# Substitutions in a minibinder against a bacterial DUF924 protein

The target was a bacterial DUF924 domain-containing protein.

Target sequence: MNWPAEILSFWFDELDPRDWWAKNDATDEEIEKRFLELWEEQKSKTAPDFLNSPETALAAVILFDQFPRNMFRGRADAYSTDHLAQQIAEKAVDLELDAQLPEDRRAFLYMPFMHAEDIQLQNRSVTLFTKLGSNEKFANDHHDVIAKFGRFPHRNEVLGRETRAEEQAAIDAGASW

Starting binder sequence: SNEELSKATYSFHEELSKIMSDEDIAQFASDFLDYLEENFDKDDEIYKALKEGTDKFFIKVLIAERK

Here is the predicted structure of the unmutated complex.
């Protein structure tokens, strides 16, 4: 299987942008059916293994950042490969692999920065999305949460983390990142 | 033109987003796509232009709302 090409064809050609946003059991089930075994196999590798091309780097980020959020909704496993996606994204940007991708696909290469509970990565997220001219509001919103709390409070329950008193208002305002 | 209609459609959703919550505008755009699918053939050039403008809106302003 040429899994990078298969992931990119699925994500960008078989799905519509609405499908990226929607909570749709059929889409989640299709991702699990086609890609869960691949995710299990590939998640033990390290970031350099995924940097052979811009396409492989992007497909790997989708595999480790996006697909777990579809396959493992409401479970800690949804975030279990975020660290790998972050490392791939950092190295890909440092190698300027992002510049070789269509602009409308770069947002997904950058998502691991926006998803990181790390202020340095959040600073990079804001820079990258601002330069792209895409999703700037959300990059700033994510950054401000990390600047304020050091983490995403919406993840506390799923990750078994005790919610601080100051975080409850952010949880009550509603977000699902 | 089809390009003009695509751009107008994008701008329409963008302007609505200034007065709607992120969840509400995303749902409106999704419902709009359902309306298009119910009322146009997928080969219709008007359908393609309206869908393109709506899809660009999702790409540029809404992907991160749920991710």
């Amino acid at each position: 299987m040429n899994w990078p090409a298969e992931i990119l064809s699925f994500w960008f050609d078989e799905l519509d942008p609405r499908d990226w946003w929607a909570k749709n059991d059929a889409t989640d089930e299709e991702i699990e059916k086609r890609f869960l075994e691949l995710w299990e196999e590939q998640k033990s590798k390290t970031a350099p293994d995924f940097l052979n091309s811009p396409e492989t780097a992007l497909a790997a980020v989708i595999l480790f950042d996006q697909f777990p959020r579809n396959m493992f909704r409401g479970r800690a496993d949804a975030y279990s490969t975020d660290h790998l996606a972050q490392q791939i994204a950092e190295k890909a940007v440092d190698l300027e692999l992002d510049a070789q991708l269509p602009e409308d696909r770069r947002a997904f290469l950058y998502m691991p920065f926006m998803h990181a509970e790390d202020i340095q990565l959040q600073n990079r997220s804001v820079t990258l999305f601002t330069k792209l001219g895409s999703n700037e509001k959300f990059a700033n919103d994510h950054h401000d949460v990390i600047a304020k709390f050091g983490r995403f409070p919406h993840r506390n329950e799923v990750l078994g983390r005790e919610t601080r008193a100051e975080e409850q208002a952010a949880i009550d305002a509603g977000a699902s990142w | 033109s089809n390009e003009e209609l695509s751009k107008a459609t994008y701008s329409f959703h963008e302007e609505l987003s200034k007065i709607m919550s992120d969840e509400d505008i995303a749902q409106f755009a999704s419902d709009f796509l359902d309306y298009l699918e119910e009322n146009f053939d997928k080969d219709d050039e008007i359908y393609k232009a309206l869908k393109e403008g709506t899809d660009k809106f999702f790409i540029k302003v809404l992907i991160a709302e749920r991710k």

All structures and binding effects described here were predicted by computation, and none was measured.

## Helices 2 and 3 around target Pro17 and Arg18

The first design changed binder Leu33 to Tyr, which probably impaired binding, going by the prediction. Both side chains rested against target Arg18 from helix 2, so the larger ring found no new partner, while binder Ser30 lost a hydrogen bond to that arginine. The tyrosine may have disturbed how the arginine sat. The starting sequence remained the running best, the base for each new design until one beat it.

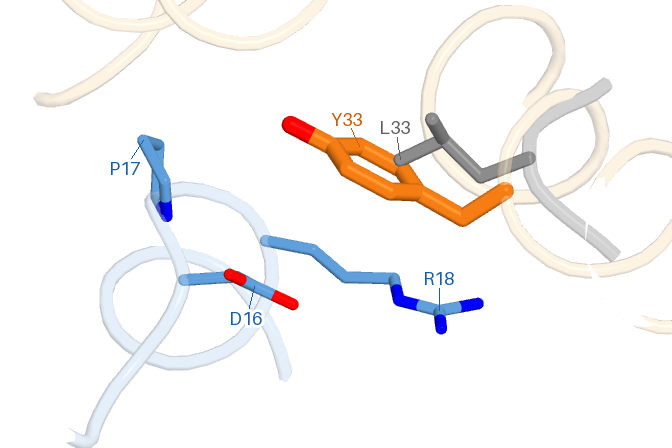
Binder Leu33 to Tyr, with the old side chain in gray, the new one in orange, and target Asp16, Pro17 and Arg18 in blue. Dashes in these pictures mark polar contacts in a single prediction; the text follows the consensus of the predictions, so the two can differ.

When Asp55 to Glu and Ile59 to Tyr were applied to the binder's helix 3, predicted binding went down sharply. Glu55 stayed against target Pro17 and escaped the nearby negative charge of target Asp16. Tyr59 reached target Asp104 but lacked the isoleucine's backbone hydrogen bond to target Asn135. Polar links from binder Ser30 to target Arg18 and from binder Lys51 to target Asp16 also disappeared. Neither substitution could be blamed alone, and both were dropped.

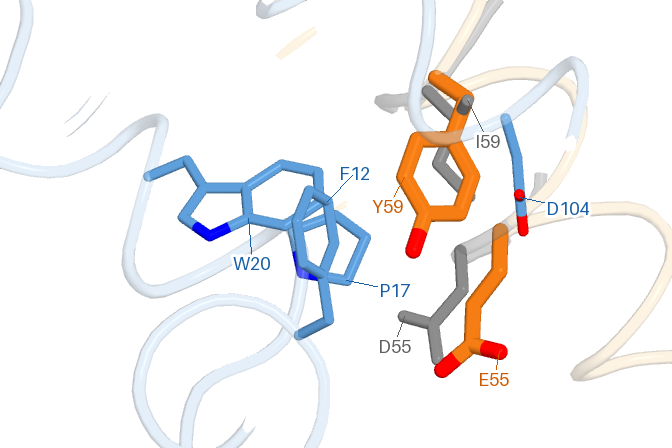
Binder Ile59 to Tyr and Asp55 to Glu, with target Phe12, Pro17, Trp20 and Asp104.

One would expect the next design, Ser30 to Pro with Phe58 to Tyr, to bind far more weakly than the running best. Binder Ser30 had hydrogen-bonded to target Arg18 and touched target Trp21, whereas proline made no lasting contact. Proline has no hydroxyl or backbone NH and could also have distorted helix 2. Binder Tyr58 kept target Arg18 and Trp21 but lost Pro17.

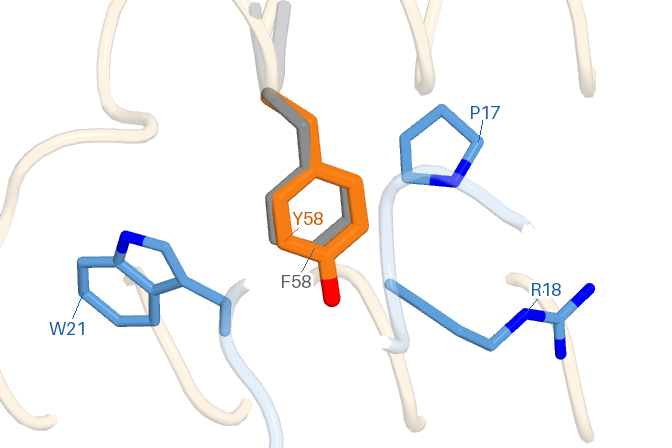
Binder Phe58 to Tyr, with target Pro17, Arg18 and Trp21.

Judged against the running best, Phe58 to Tyr alone conferred diminished predicted binding, though the drop was smaller than with Pro30. The ring still lay against target Pro17, Arg18 and Trp21, and binder Leu62 gained contact with that tryptophan, so the contacts did not explain the loss. One possibility was the cost of partly burying a hydroxyl.

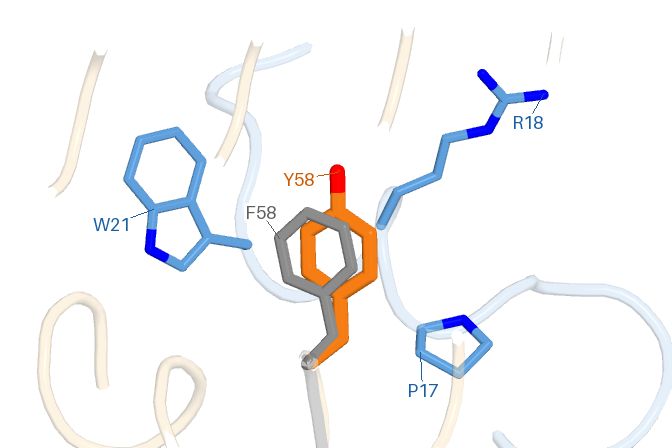
Binder Phe58 to Tyr on its own, beside target Pro17, Arg18 and Trp21.

## The aromatic surface at target Trp20, Trp21 and Phe138

Binder Tyr10 to Phe together with Glu65 to Leu probably improved binding, according to the prediction. Position 10, in helix 1, had no persistent target contact in either form. Leu65 traded the glutamate's hydrogen bond to target Trp21 for packing against that ring and kept target Phe138, a plausible setting for a nonpolar side chain. Binder Arg66 also gained hydrogen bonds to target Gln66 and His115. The substitutions were never separated, so the credit belonged to the pair, and both entered the running best.

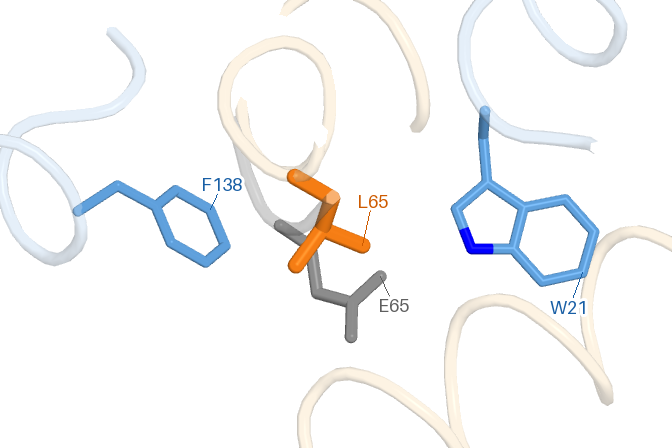
Binder Glu65 to Leu, with target Trp21 and Phe138.

With Asp55 to Leu and Ile63 to Lys applied to this new binder, computed binding fell steeply. The binder could no longer be placed reliably on the target, leaving no new contacts to interpret. Its Ile63 had been nestled among target Trp20, Ala107, Phe108 and Asn135. Putting a charge in that largely nonpolar site was a likely cause, although Leu55 may have contributed.

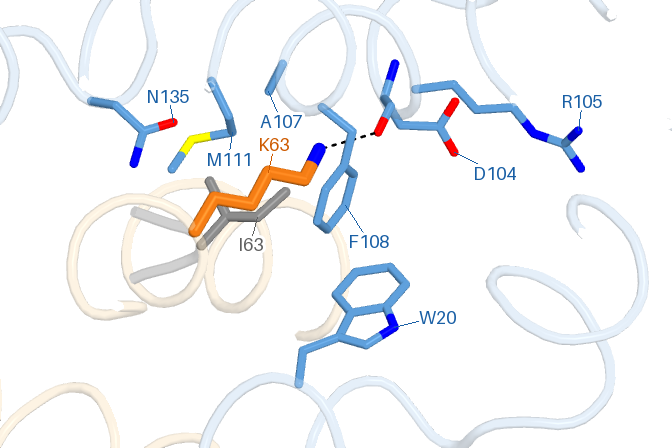
Binder Ile63 to Lys, with target residues including Trp20, Ala107, Phe108, Met111 and Asn135.

The design combining Ala26 to Ser with Phe58 to Tyr was expected to bind much more weakly than the running best. Both binder positions kept their partners, target Trp21 for Ser26 and target Pro17, Arg18 and Trp21 for Tyr58. However, binder Asp22 lost its salt bridge to target Lys137, and binder Gln27 came off the tryptophan. Hydroxyls may have suited these packing positions poorly, but the serine's share was not isolated.

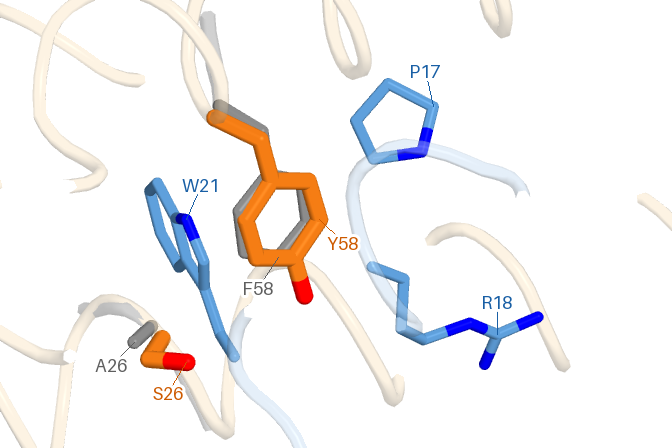
Binder Phe58 to Tyr and Ala26 to Ser, with target Pro17, Arg18 and Trp21.

## The charged edges and a binder loop

Measured only by prediction against the running best, Asp22 to Trp with Lys60 to Glu conferred greatly diminished binding. Binder Trp22 still touched target Phe138 but could not replace the salt bridge to target Lys137. Binder Glu60 lay against target Ser134, without the lysine's backbone-to-backbone hydrogen bond to target Asn135, and binder Ile63 lost target Trp20. This suggested a shift of helix 3, which either substitution might have caused.

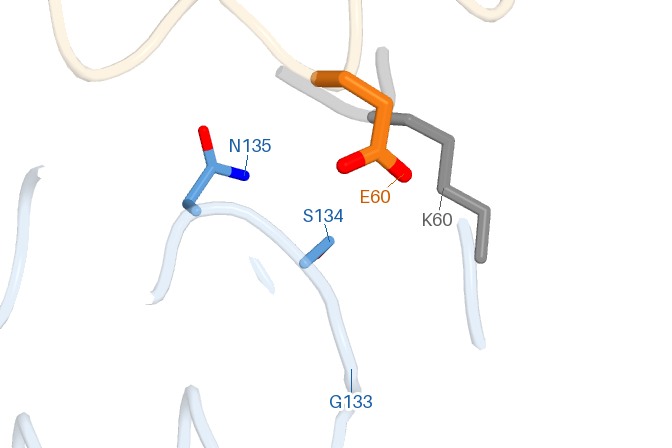
Binder Lys60 to Glu, with target Gly133, Ser134 and Asn135.

Binder Phe40 to Met probably weakened binding, as modelled. Neither side chain at this loop position held any regular contact with the target, so direct contacts offered no explanation. Binder Ser30 stopped packing against target Arg18 and binder Ile63 against target Ala107, hinting at an indirect effect through the binder's fold. Phe40 was kept.

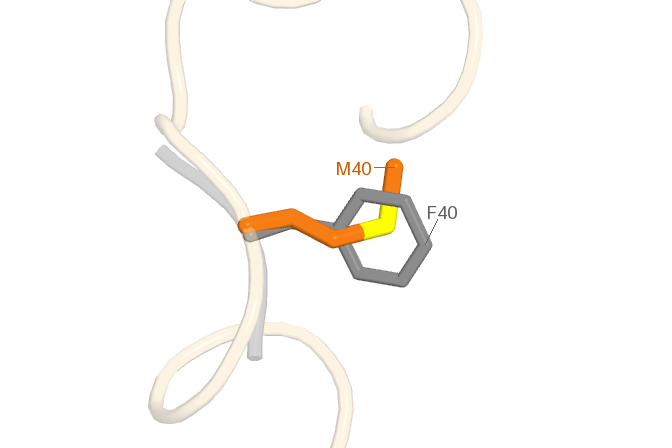
Binder Phe40 to Met, with no target residue near enough to draw.

Once Lys51 to Arg was applied to the binder, predicted binding went down a long way. The salt bridge to target Asp16 survived, but the new arginine also sat near the positive charge of target Arg18, and binder Ser30 lost both hydrogen bonding and packing with that residue. Repulsion may have displaced target Arg18, making a conservative-looking substitution costly.

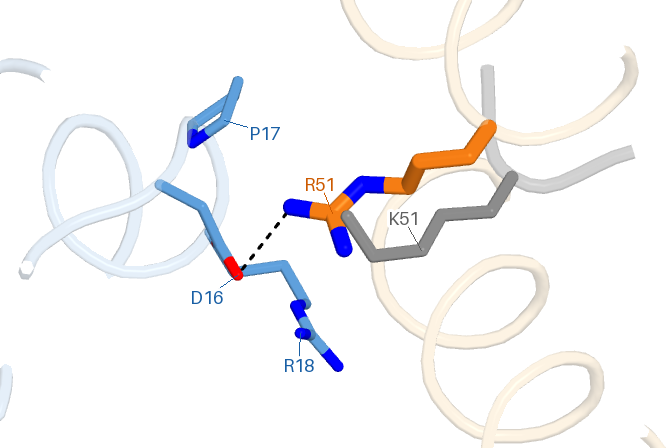
Binder Lys51 to Arg, with target Asp16, Pro17 and Arg18.

## The end of helix 3 beside target Asn135

One would expect the Val61 to His design to bind more tightly than the running best. Both side chains only grazed target Asn135 and Phe138, so the gain had no clear local explanation. Elsewhere, the backbone of binder Lys60 gained a hydrogen bond to target Ser134, and binder Arg66 packed against target Trp21 and bonded to its backbone. The end of the helix may have settled differently. His61 was carried forward.

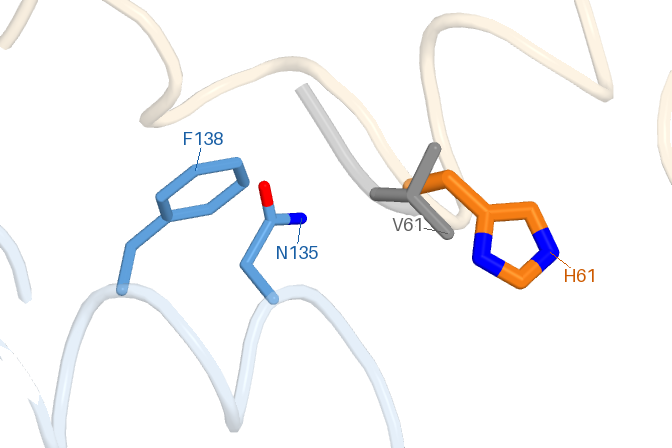
Binder Val61 to His, with target Asn135 and Phe138.

Judged against that updated running best, Ala64 to Gly conferred improved predicted binding. Removing the methyl group gave up packing against target Met111, Met114, Asn135 and Phe138, but the backbone hydrogen bond to Asn135 remained, and binder Leu62 added its own. Binder Arg66 exchanged its contacts with target Trp21 for contacts with target Trp11 and the Trp20 backbone. Glycine usually destabilizes a helix, but near this helix's end it perhaps allowed a closer backbone fit. Gly64 joined the running best.

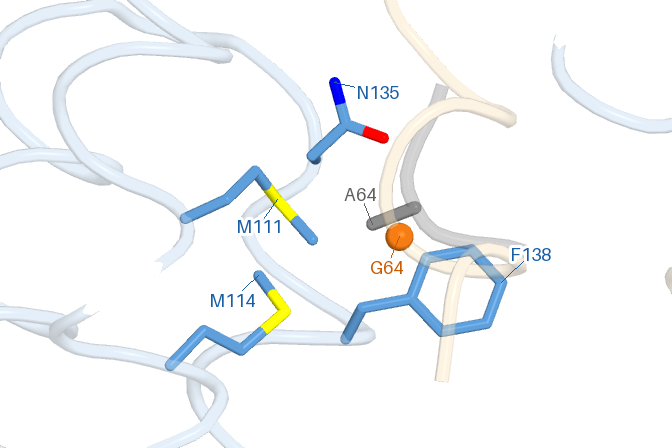
Binder Ala64 to Gly, with target Met111, Met114, Asn135 and Phe138.

## The flanks near target Asp16, Arg18 and Lys137

Binder Ser30 to Trp with Asp55 to Phe probably impaired binding severely, on the computed evidence. Trp30 spread across target Arg18, Trp21 and Ala22 but gave up the serine's hydrogen bonds to the arginine. Phe55 lay against target Asp16 and Pro17, while binder Lys51 lost its salt bridge and binder Phe58 lost target Arg18. The added bulk apparently failed to repay those losses, and neither substitution was kept.

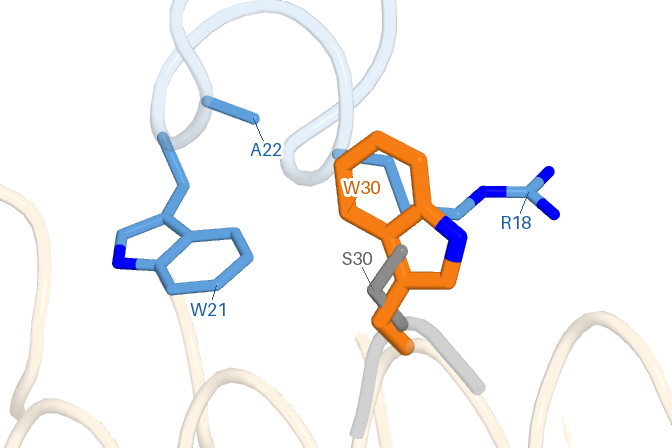
Binder Ser30 to Trp, with target Arg18, Trp21 and Ala22.

When Asp22 to Pro was applied to the binder, predicted binding stayed roughly flat. Proline kept the contact with target Phe138 and lost the salt bridge to target Lys137, suggesting that this bridge was dispensable and was unlikely by itself to explain the earlier Trp22 result. Proline is also often tolerated near the start of a helix. With no gain, Asp22 stayed.

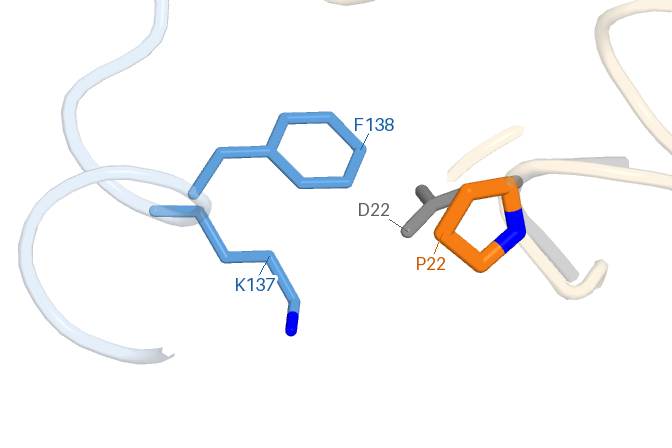
Binder Asp22 to Pro, with target Lys137 and Phe138.

The Asp55 to His design was expected to bind more weakly than the running best. Histidine removed the pairing of like charges with target Asp16 and packed against both that residue and Pro17. However, hydrogen bonds from binder Glu23 to target Trp21 and from the binder's Ser30 backbone to target Arg18 disappeared. These changes along helix 2 may have outweighed the local relief.

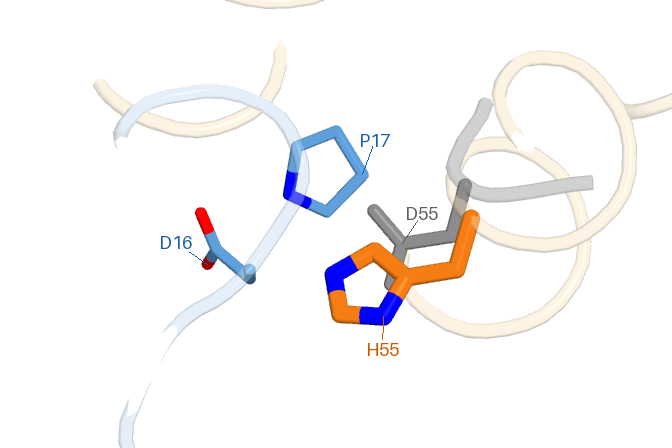
Binder Asp55 to His, with target Asp16 and Pro17.

## The binder's tail and the middle of helix 3

Set against the running best, Arg66 to Asn conferred essentially no change in predicted binding. Binder Arg66 had touched target Trp11 and Trp20 and hydrogen-bonded to target Gln66 and Asn70, whereas asparagine only brushed target Trp21, Ser176 and Trp177. Binder Lys67 picked up hydrogen bonds to target Trp20 and Gln66, and the like-charge approach to target Arg73 was gone, which may together have compensated. Arg66 was retained.

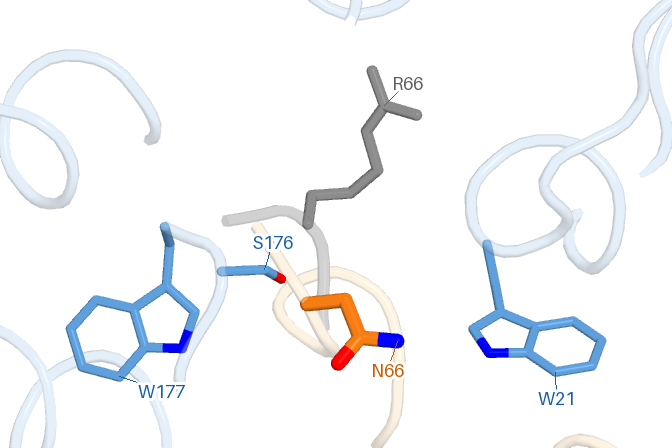
Binder Arg66 to Asn, with the old binder overlaid on the new pose beside target Trp21, Ser176 and Trp177.

Binder Phe58 to Met probably impaired binding greatly, by the same modelling. Methionine reached the same target residues, Pro17, Arg18 and Trp21, but binder Glu23 and Gln27 lost interactions with that tryptophan, and binder Arg66 left target Trp11. A flexible chain presumably supported this patch less well than a flat, rigid ring.

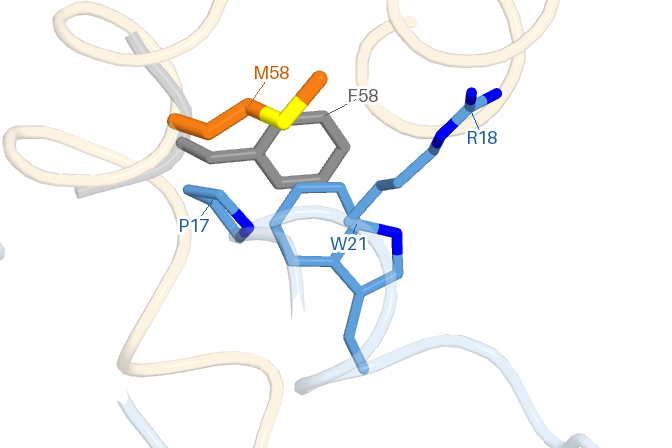
Binder Phe58 to Met, with target Pro17, Arg18 and Trp21.

## The whole interface

The overall best was the design made by Ala64 to Gly, which also carried Tyr10 to Phe, Val61 to His and Glu65 to Leu. It was predicted to bind far better than the start.

Final binder sequence: SNEELSKATFSFHEELSKIMSDEDIAQFASDFLDYLEENFDKDDEIYKALKEGTDKFFIKHLIGLRK

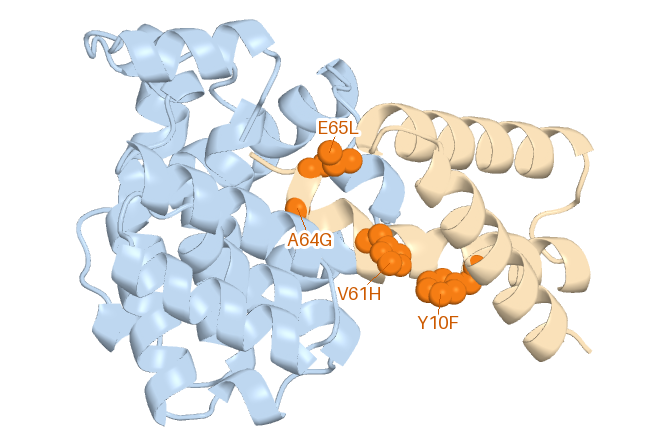
The final complex, with the target in pale blue, the binder in pale orange and the side chains that differ from the start as orange spheres.

The predictions favored a nonpolar face on binder helix 3: Phe58 against target Pro17, Arg18 and Trp21, Ile59 and Ile63 around target Trp20, and Leu65, introduced alongside Phe10, against target Trp21 and Phe138. They also favored His61 and Gly64, in the stretch whose backbone hydrogen-bonded to target Asn135. On the polar side, the best design held target Arg18 with binder Ser30, Asp34 and Glu37, although those acids were never varied, and target Asp16 with binder Lys51.

Binder positions 22 and 66 each tolerated a replacement despite their polar contacts. The predictions disfavored Tyr or Met at 58, Tyr at 33, Met at 40, Arg at 51 and His at 55. On the weaker evidence of paired substitutions, they also argued against Pro or Trp at 30, a bulky ring at 59 and a charge at 63.